# Side-chain requirements for a nanobody against a bacterial integrase domain

How can a binder cover nonpolar surface that is interspersed with charged groups? This is the problem posed by the target, a bacterial protein containing an integrase SAM-like N-terminal domain. Its helices present L32, A36, F52, I54 and L56 alongside the basic K35, K58 and R59, while its loops add W38, L39 and V61. All structures and binding outcomes described here are computational predictions, not measured results.

Target sequence: MSNEIREQFVRDMQVAGLAAGTQEKYLSSVDLFFKATWLSPEGVTEQDVQTFLIGLRKRDVARETFRGYRFALECLFANTLGRDWALFTKKNCARRPSGVCRRR

Starting nanobody: QVQLVESGGGVVQPGRSLRLSCAASGSISGFDIMGWYRQAPGKQRELVASIVGDDTNLNYADSVKGRFTISRDNSKNTMYLQMNSLKPEDTAVYYCYASRFGREDDDDIDVDVYWGQGTQVTVSS

In silico complex, binder last:
Amino acid sequence: MSNEIREQFVRDMQVAGLAAGTQEKYLSSVDLFFKATWLSPEGVTEQDVQTFLIGLRKRDVARETFRGYRFALECLFANTLGRDWALFTKKNCARRPSGVCRRR
Amino acid sequence: QVQLVESGGGVVQPGRSLRLSCAASGSISGFDIMGWYRQAPGKQRELVASIVGDDTNLNYADSVKGRFTISRDNSKNTMYLQMNSLKPEDTAVYYCYASRFGREDDDDIDVDVYWGQGTQVTVSS
Repeated sequence: MSNEIREQFVRDMQVAGLAAGTQEKYLSSVDLFFKATWLSPEGVTEQDVQTFLIGLRKRDVARETFRGYRFALECLFANTLGRDWALFTKKNCARRPSGVCRRR
Repeated sequence: QVQLVESGGGVVQPGRSLRLSCAASGSISGFDIMGWYRQAPGKQRELVASIVGDDTNLNYADSVKGRFTISRDNSKNTMYLQMNSLKPEDTAVYYCYASRFGREDDDDIDVDVYWGQGTQVTVSS
């Protein structure tokens, strides 16, 4: 993930009012996603994100851990990067980092 | 550590077929995600096909649906990509990859990622 996108992501989380610990968790979650997929942010498709999330579900990780990764990716791709994917539209986010789960 | 080695690339005419193989130095039944990526000159690496968990969850890029088939044989520790009806736009270096999610610890997950070195596929008239 480029430094410019990372800085914008942090600013967007701060504007959304996320706690510092949540910001750190979301940063580590998106970093793991890019480590696992080896993609640039510009090249990520909805299918890449779905594949990653399905992989987490198959591992039977704790529900809050899974939701943390899902919310972090939604914040990055839907809010900061402006992707208009069905994965992140029309769905209520169970975690209330409201500024990044709201549709505009 | 697991090593992934691709084979089966080459130069073929449009409309022909190739089968790529990805041999692992260890068991592949423990991987959570396996797949094929490709990168054409001057373009970003893109997902071609993936298997998530068991063989019941297969994903394909729109550009290859109906033409490519991903599969694996756990007894041979090998993943395959059958590429039919090849087109010039399929020309790329093809990489196999695999990832395994590690132990969950304090709301965190470790991940191990493995990439092959790539195999060239060239489709030209």

Both chains are numbered sequentially, without an antibody numbering scheme. Substitutions are always in the nanobody, and each variant is compared with the parent, the best design so far.

## Trial 1: V113→I

In CDR3, V113 rests against target A36, and isoleucine lengthens it by one carbon. The variant scores below the parent. It has no reliable pose, so the idea that space here is limited remains an inference.

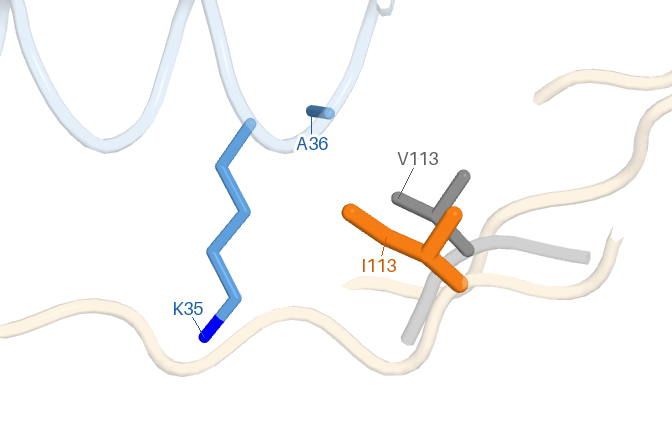
V113→I near target K35 and A36, with the old side chain gray, the new one orange and target residues blue. Dashes in these pictures mark polar contacts in a single prediction; only those that persist from model to model count as bonds in the text.

## Trial 2: I33→S/D54→E

I33 in CDR1 packs against target T51 and G55, while D54 in CDR2 only grazes target K58. The pair is expected to reduce affinity. The model cannot place the variant confidently; losing isoleucine's nonpolar surface is a plausible cause, but the two effects are inseparable.

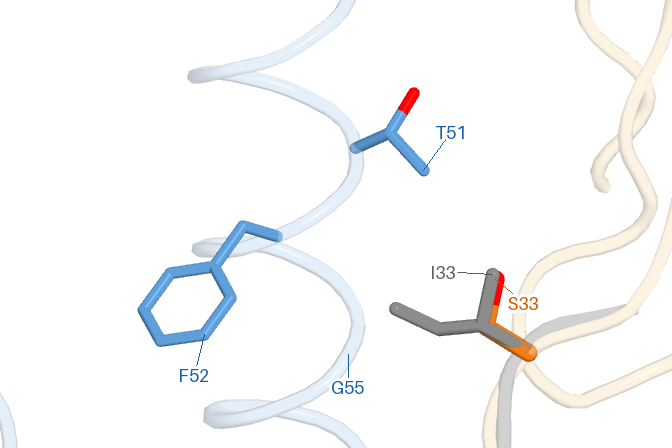
I33→S laid onto the parent's pose, near target T51, F52 and G55.

## Trial 3: T56→V/I109→V

T56 in CDR2 has no stable contact. I109 in CDR3 lies against target V61, T65 and Y69, and its backbone hydrogen-bonds to Y69. The predicted effect is positive, and this variant becomes the parent.

V56 still lacks a stable contact, whereas V109 keeps the hydrogen bond and exchanges target T65 for L32 and L56. The pose shifts, bringing framework Y37 onto target W38 and drawing binder V52 and N57 away from target I54. The shorter valine may let CDR3 settle among the leucines, although neither substitution is tested alone.

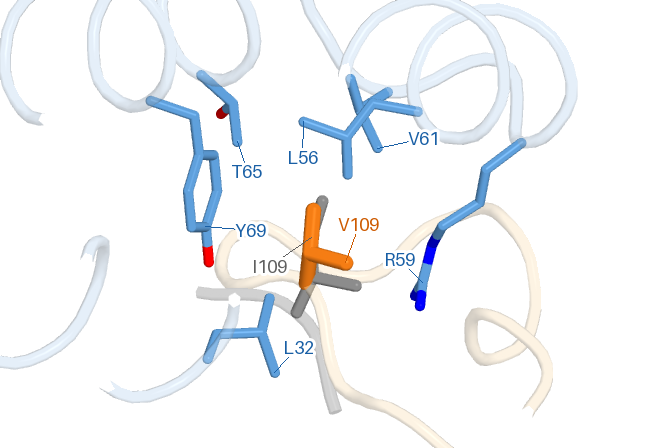
I109→V among target L32, L56, R59, V61, T65 and Y69.

## Trial 4: S50→D/D108→E

S50 in CDR2 just brushes target L39, and D108 in CDR3 has no consistent partner. The variant is a much poorer predicted binder. No dependable pose emerges. A carboxylate at position 50 could be costly to shield from water, but a contribution from E108 cannot be excluded.

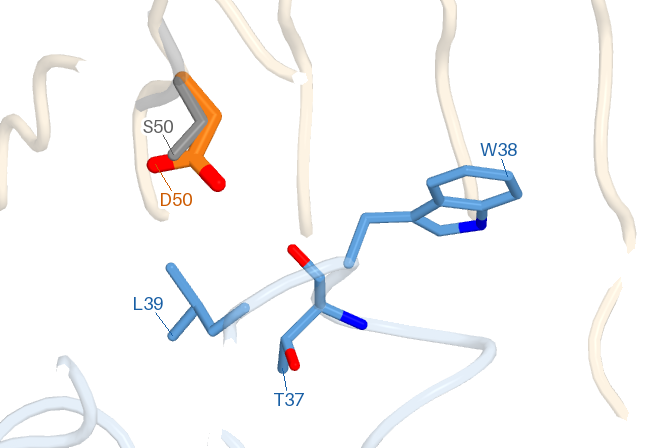
S50→D laid onto the parent's pose, near target T37, W38 and L39.

## Trial 5: F101→I

The ring of F101 in CDR3 covers target F52, G55, L56 and R59. Replacing it with isoleucine is predicted to diminish binding. The resulting pose is uncertain, but a smaller, branched side chain probably cannot cover the flat helical surface that glycine leaves open.

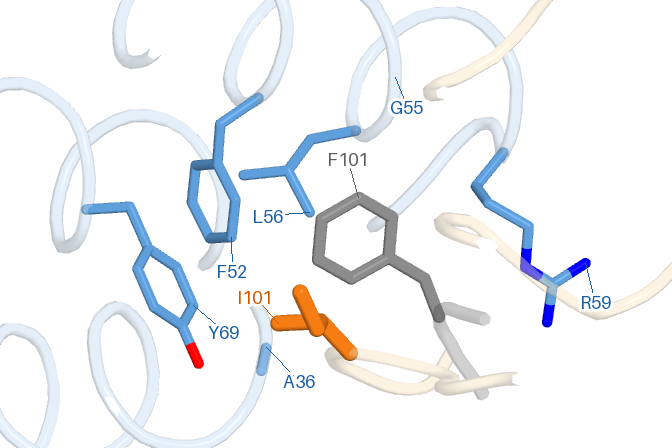
F101→I with target A36, F52, G55, L56, R59 and Y69.

## Trial 6: N57→F/S99→V

N57 in CDR2 touches target Q47, and S99 in CDR3 hydrogen-bonds to the backbone of target A36. Together, the substitutions are expected to enhance affinity greatly, and both are carried forward.

F57 spreads across target Q50, T51 and I54, and V99 packs against target A36. Binder I33 moves from target A36 back to T51, and framework Y37 reaches target L39. The added nonpolar packing appears to outweigh the lost hydrogen bond, though each residue's share is unknown.

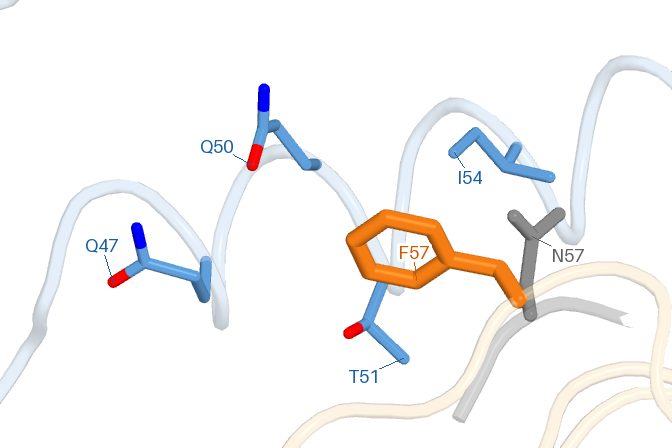
N57→F with target Q47, Q50, T51 and I54, the old binder laid onto the new pose.

## Trial 7: D108→E/V113→P

D108 has no persistent contact, while V113 now packs against target K35. This variant scores far below the parent. E108 finds no partner, P113 scarcely reaches target K35, and binder V111 loses its packing on that lysine. Proline may distort the end of CDR3, but E108 also appears in trial 4 and remains a suspect.

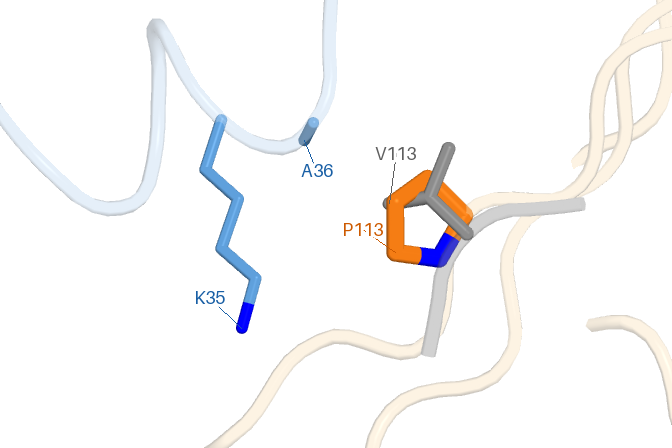
V113→P beside target K35 and A36.

## Trial 8: R103→I

R103 in CDR3 makes no lasting contact with the target. Isoleucine here is predicted to boost binding, and the variant becomes the parent. I103 packs against target R59 and V61, and binder D32 gains packing on the same arginine. The likely explanation is that a nonpolar group suits the valine and the arginine's hydrocarbon stem, while also removing a positive charge from a basic neighborhood.

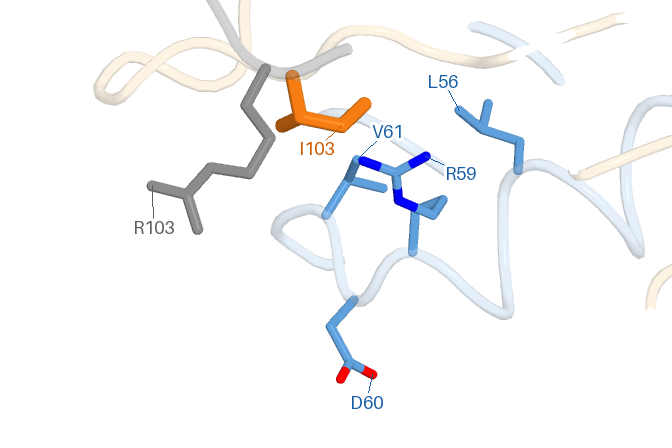
R103→I near target L56, R59, D60 and V61.

## Trial 9: S50→Y

In the current parent, S50 lightly touches target T51. With tyrosine, the predicted effect is strongly negative. Y50 hydrogen-bonds to target D48 and packs against D48 and T51, but binder F57 loses target Q50. The ring may crowd its neighbor; together with trial 4, this suggests that position 50 prefers a small, neutral residue.

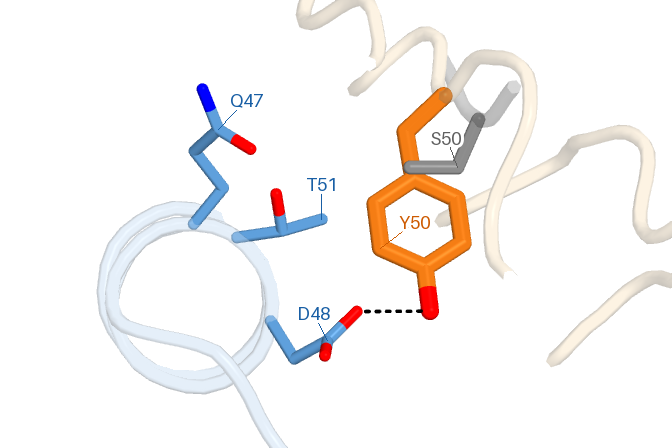
S50→Y with target Q47, D48 and T51.

## Trial 10: V113→N

Asparagine replaces the valine that lies against target K35 with a polar group of similar size. The change is expected to reduce affinity sharply. N113 hydrogen-bonds to the backbone of target K35, while framework Y37 loses its hydrogen bond to target W38 and framework Y95 its packing there. Since isoleucine and proline also appear in lower-scoring variants, both the shape and the nonpolar character of valine seem to matter.

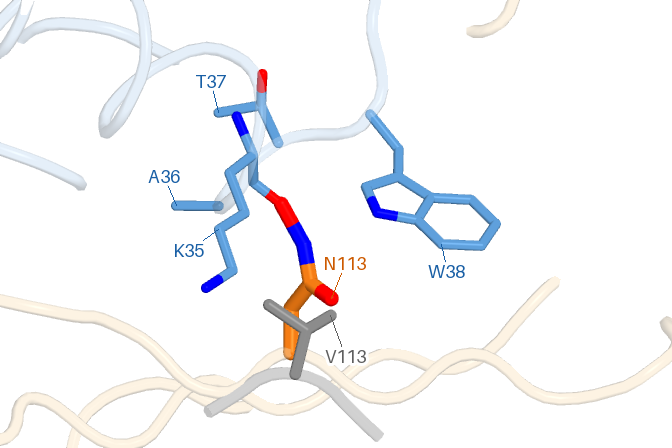
V113→N near target K35, A36, T37 and W38.

## Trial 11: G30→S/D106→G

Neither G30 in CDR1 nor D106 in CDR3 engages the target steadily. The variant scores about level with the parent, which is retained. S30 grazes target R59, and G106 grazes target V61 and A62, consistent with peripheral positions that contribute little.

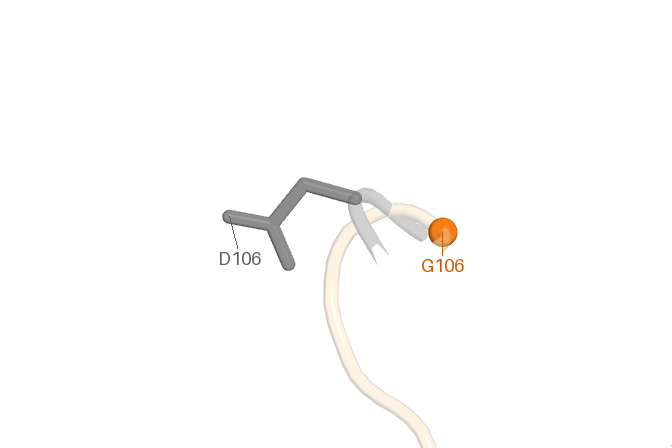
D106→G, with no target residue close enough to be drawn.

## Trial 12: I33→Q

I33 packs against target T51. Glutamine in its place makes a far poorer predicted binder. Q33 keeps that contact and hydrogen-bonds to the threonine's backbone, yet binder V56 loses target K58, and binder F57 loses target Q50 and T51. A polar residue here may unsettle the adjacent CDR2 packing, a reading compatible with the serine variant in trial 2.

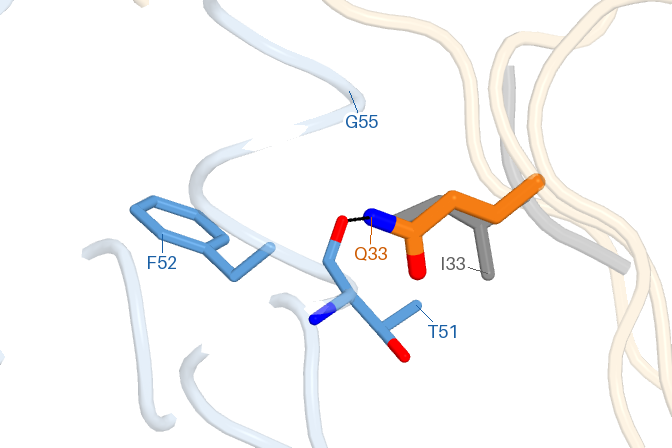
I33→Q with target T51, F52 and G55.

## Trial 13: I103→L/V113→N

I103 contacts target R59 and V61, and V113 contacts target K35. The combination is predicted to diminish binding substantially. L103 retains only target V61, while N113 skims target K35 and A36. Because V113→N alone produces a large predicted loss, this trial says little about leucine.

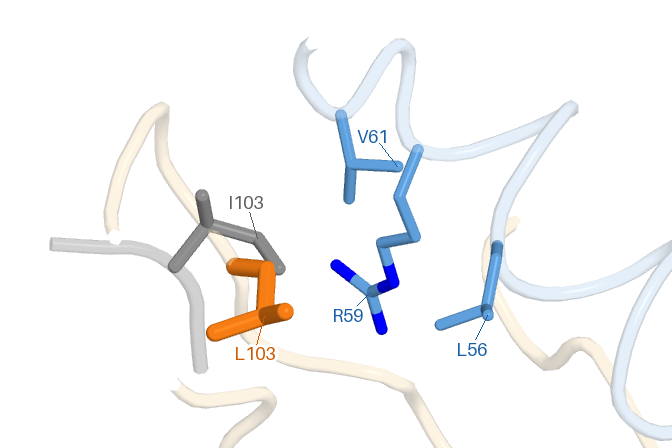
I103→L near target L56, R59 and V61.

## Trial 14: D32→V/V99→M

D32 in CDR1 forms a salt bridge with target R59, and V99 sits against target A36. The predicted effect is large and negative. V32 packs against target G55 and K58 but cannot pair with a charge. M99 still touches target A36, while binder V109 loses target L56 and binder V111 loses its hydrogen bond to target K35. The missing salt bridge, crowding by methionine, or both may be responsible.

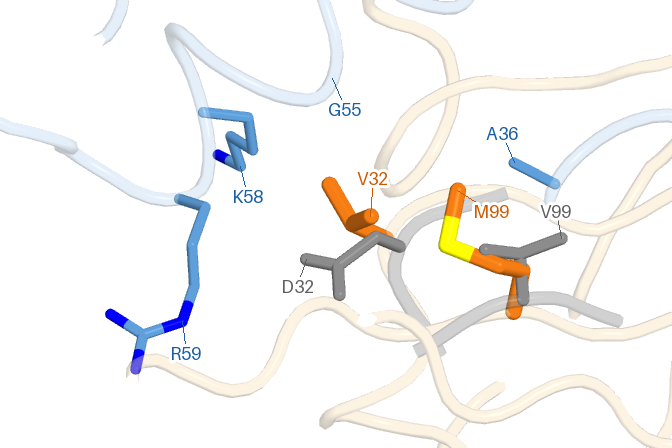
D32→V/V99→M with target A36, G55, K58 and R59.

## Trial 15: F101→M/V111→M

F101 covers target F52, G55, L56 and R59. V111, also in CDR3, packs against target L32 and K35 and hydrogen-bonds to K35 through its backbone. The double methionine variant scores far below the parent.

The pose shifts, M101 keeps only target L56 and R59, and M111 has no stable contact. Flexible chains apparently reproduce neither the flat ring nor the compact valine, although their separate costs are unknown.

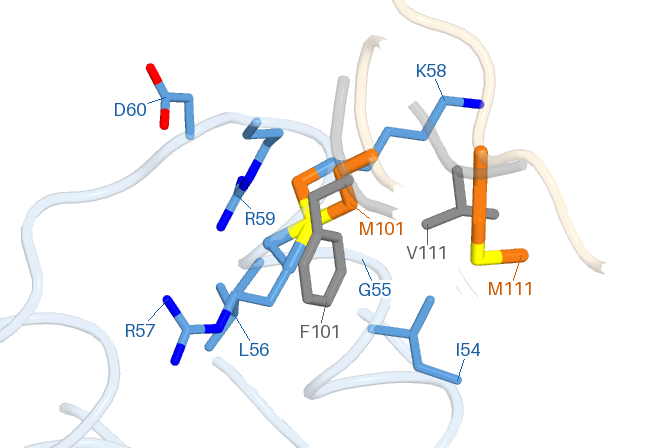
F101→M/V111→M with target residues I54 through D60, the old binder laid onto the new pose.

## Trial 16: V56→S/G102→I

V56 now lies against target K58, and G102 in CDR3 has no regular contact. Predicted binding is essentially unchanged, so the parent stays. S56 hydrogen-bonds to target K58, and I102 remains unengaged. Lysine offers both a hydrocarbon stem and a charged tip, which may explain why either residue serves at position 56.

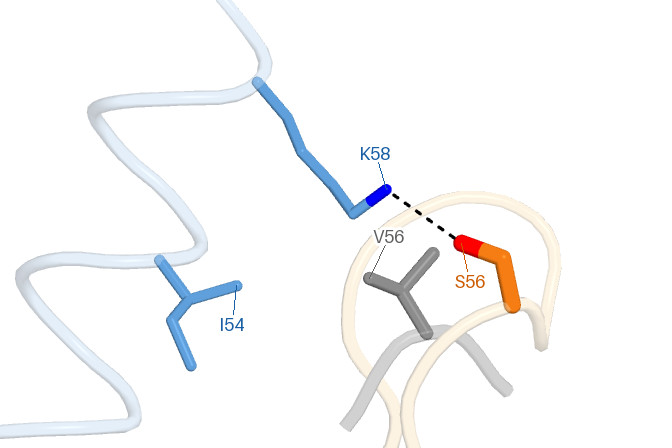
V56→S near target I54 and K58.

## Trial 17: D107→I/V111→Y

D107 in CDR3 hydrogen-bonds to the backbone of target A62 and touches target T65, while V111 lies against target L32 and K35. These substitutions are expected to reduce affinity severely. No confident placement is found. Isoleucine removes a polar group, and tyrosine, like methionine, may be too large for position 111, but neither explanation is isolated.

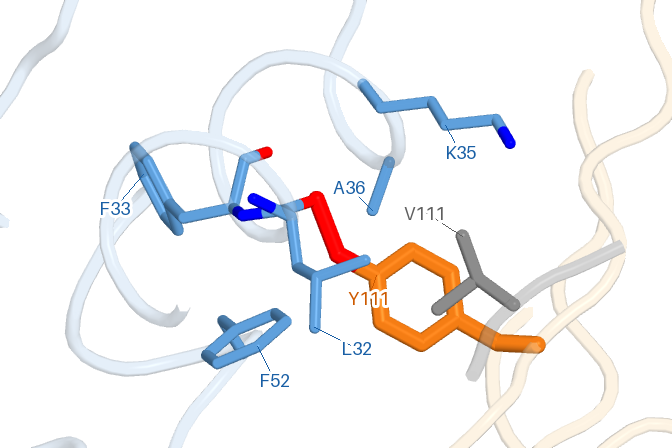
V111→Y with target L32, F33, K35, A36 and F52.

## What the target asks of a binder

The best design arises in trial 8 and carries T56→V/N57→F/S99→V/R103→I/I109→V. It has a confidently modelled interface and scores far above the starting nanobody.

Final nanobody: QVQLVESGGGVVQPGRSLRLSCAASGSISGFDIMGWYRQAPGKQRELVASIVGDDVFLNYADSVKGRFTISRDNSKNTMYLQMNSLKPEDTAVYYCYAVRFGIEDDDDVDVDVYWGQGTQVTVSS

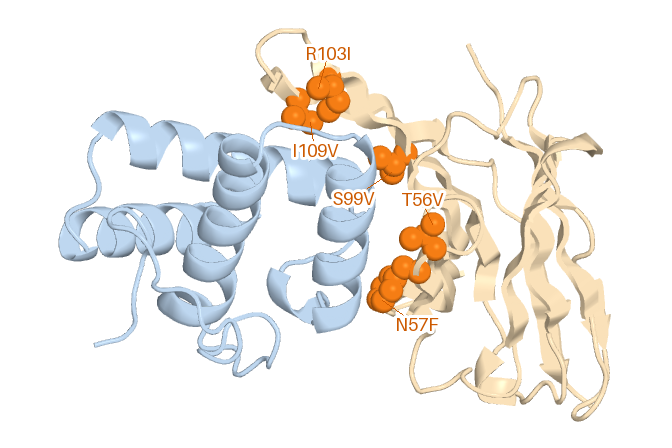
The final complex, with the target pale blue, the binder pale orange and the side chains that differ from the start as orange spheres.

The predictions favor closely fitted nonpolar side chains. In CDR3, these are an aromatic ring at 101 over target F52, G55, L56 and R59, isoleucine at 103 beside target R59 and V61, and compact valines at 99, 109, 111 and 113 around target L32, K35, A36 and L56. Binder I33 and F57 cover the helix around target T51, and framework Y37, R45, Y95 and W115 surround target W38. The evidence is most direct for positions 33, 50, 101, 103 and 113, where single substitutions are tested.

The favored design also keeps salt bridges from binder D32 to target R59 and from binder D110 to target K35, along with the hydrogen bond made by binder D107. Binder positions 30, 56, 102 and 106 appear more tolerant.

The predictions argue against bulk or charge at binder position 50, polar residues at 33 and 113, loss of the ring at 101, and probably longer side chains at 99, 111 and 113. On this surface, a new hydrogen bond is not expected to compensate for disturbing the packing around it.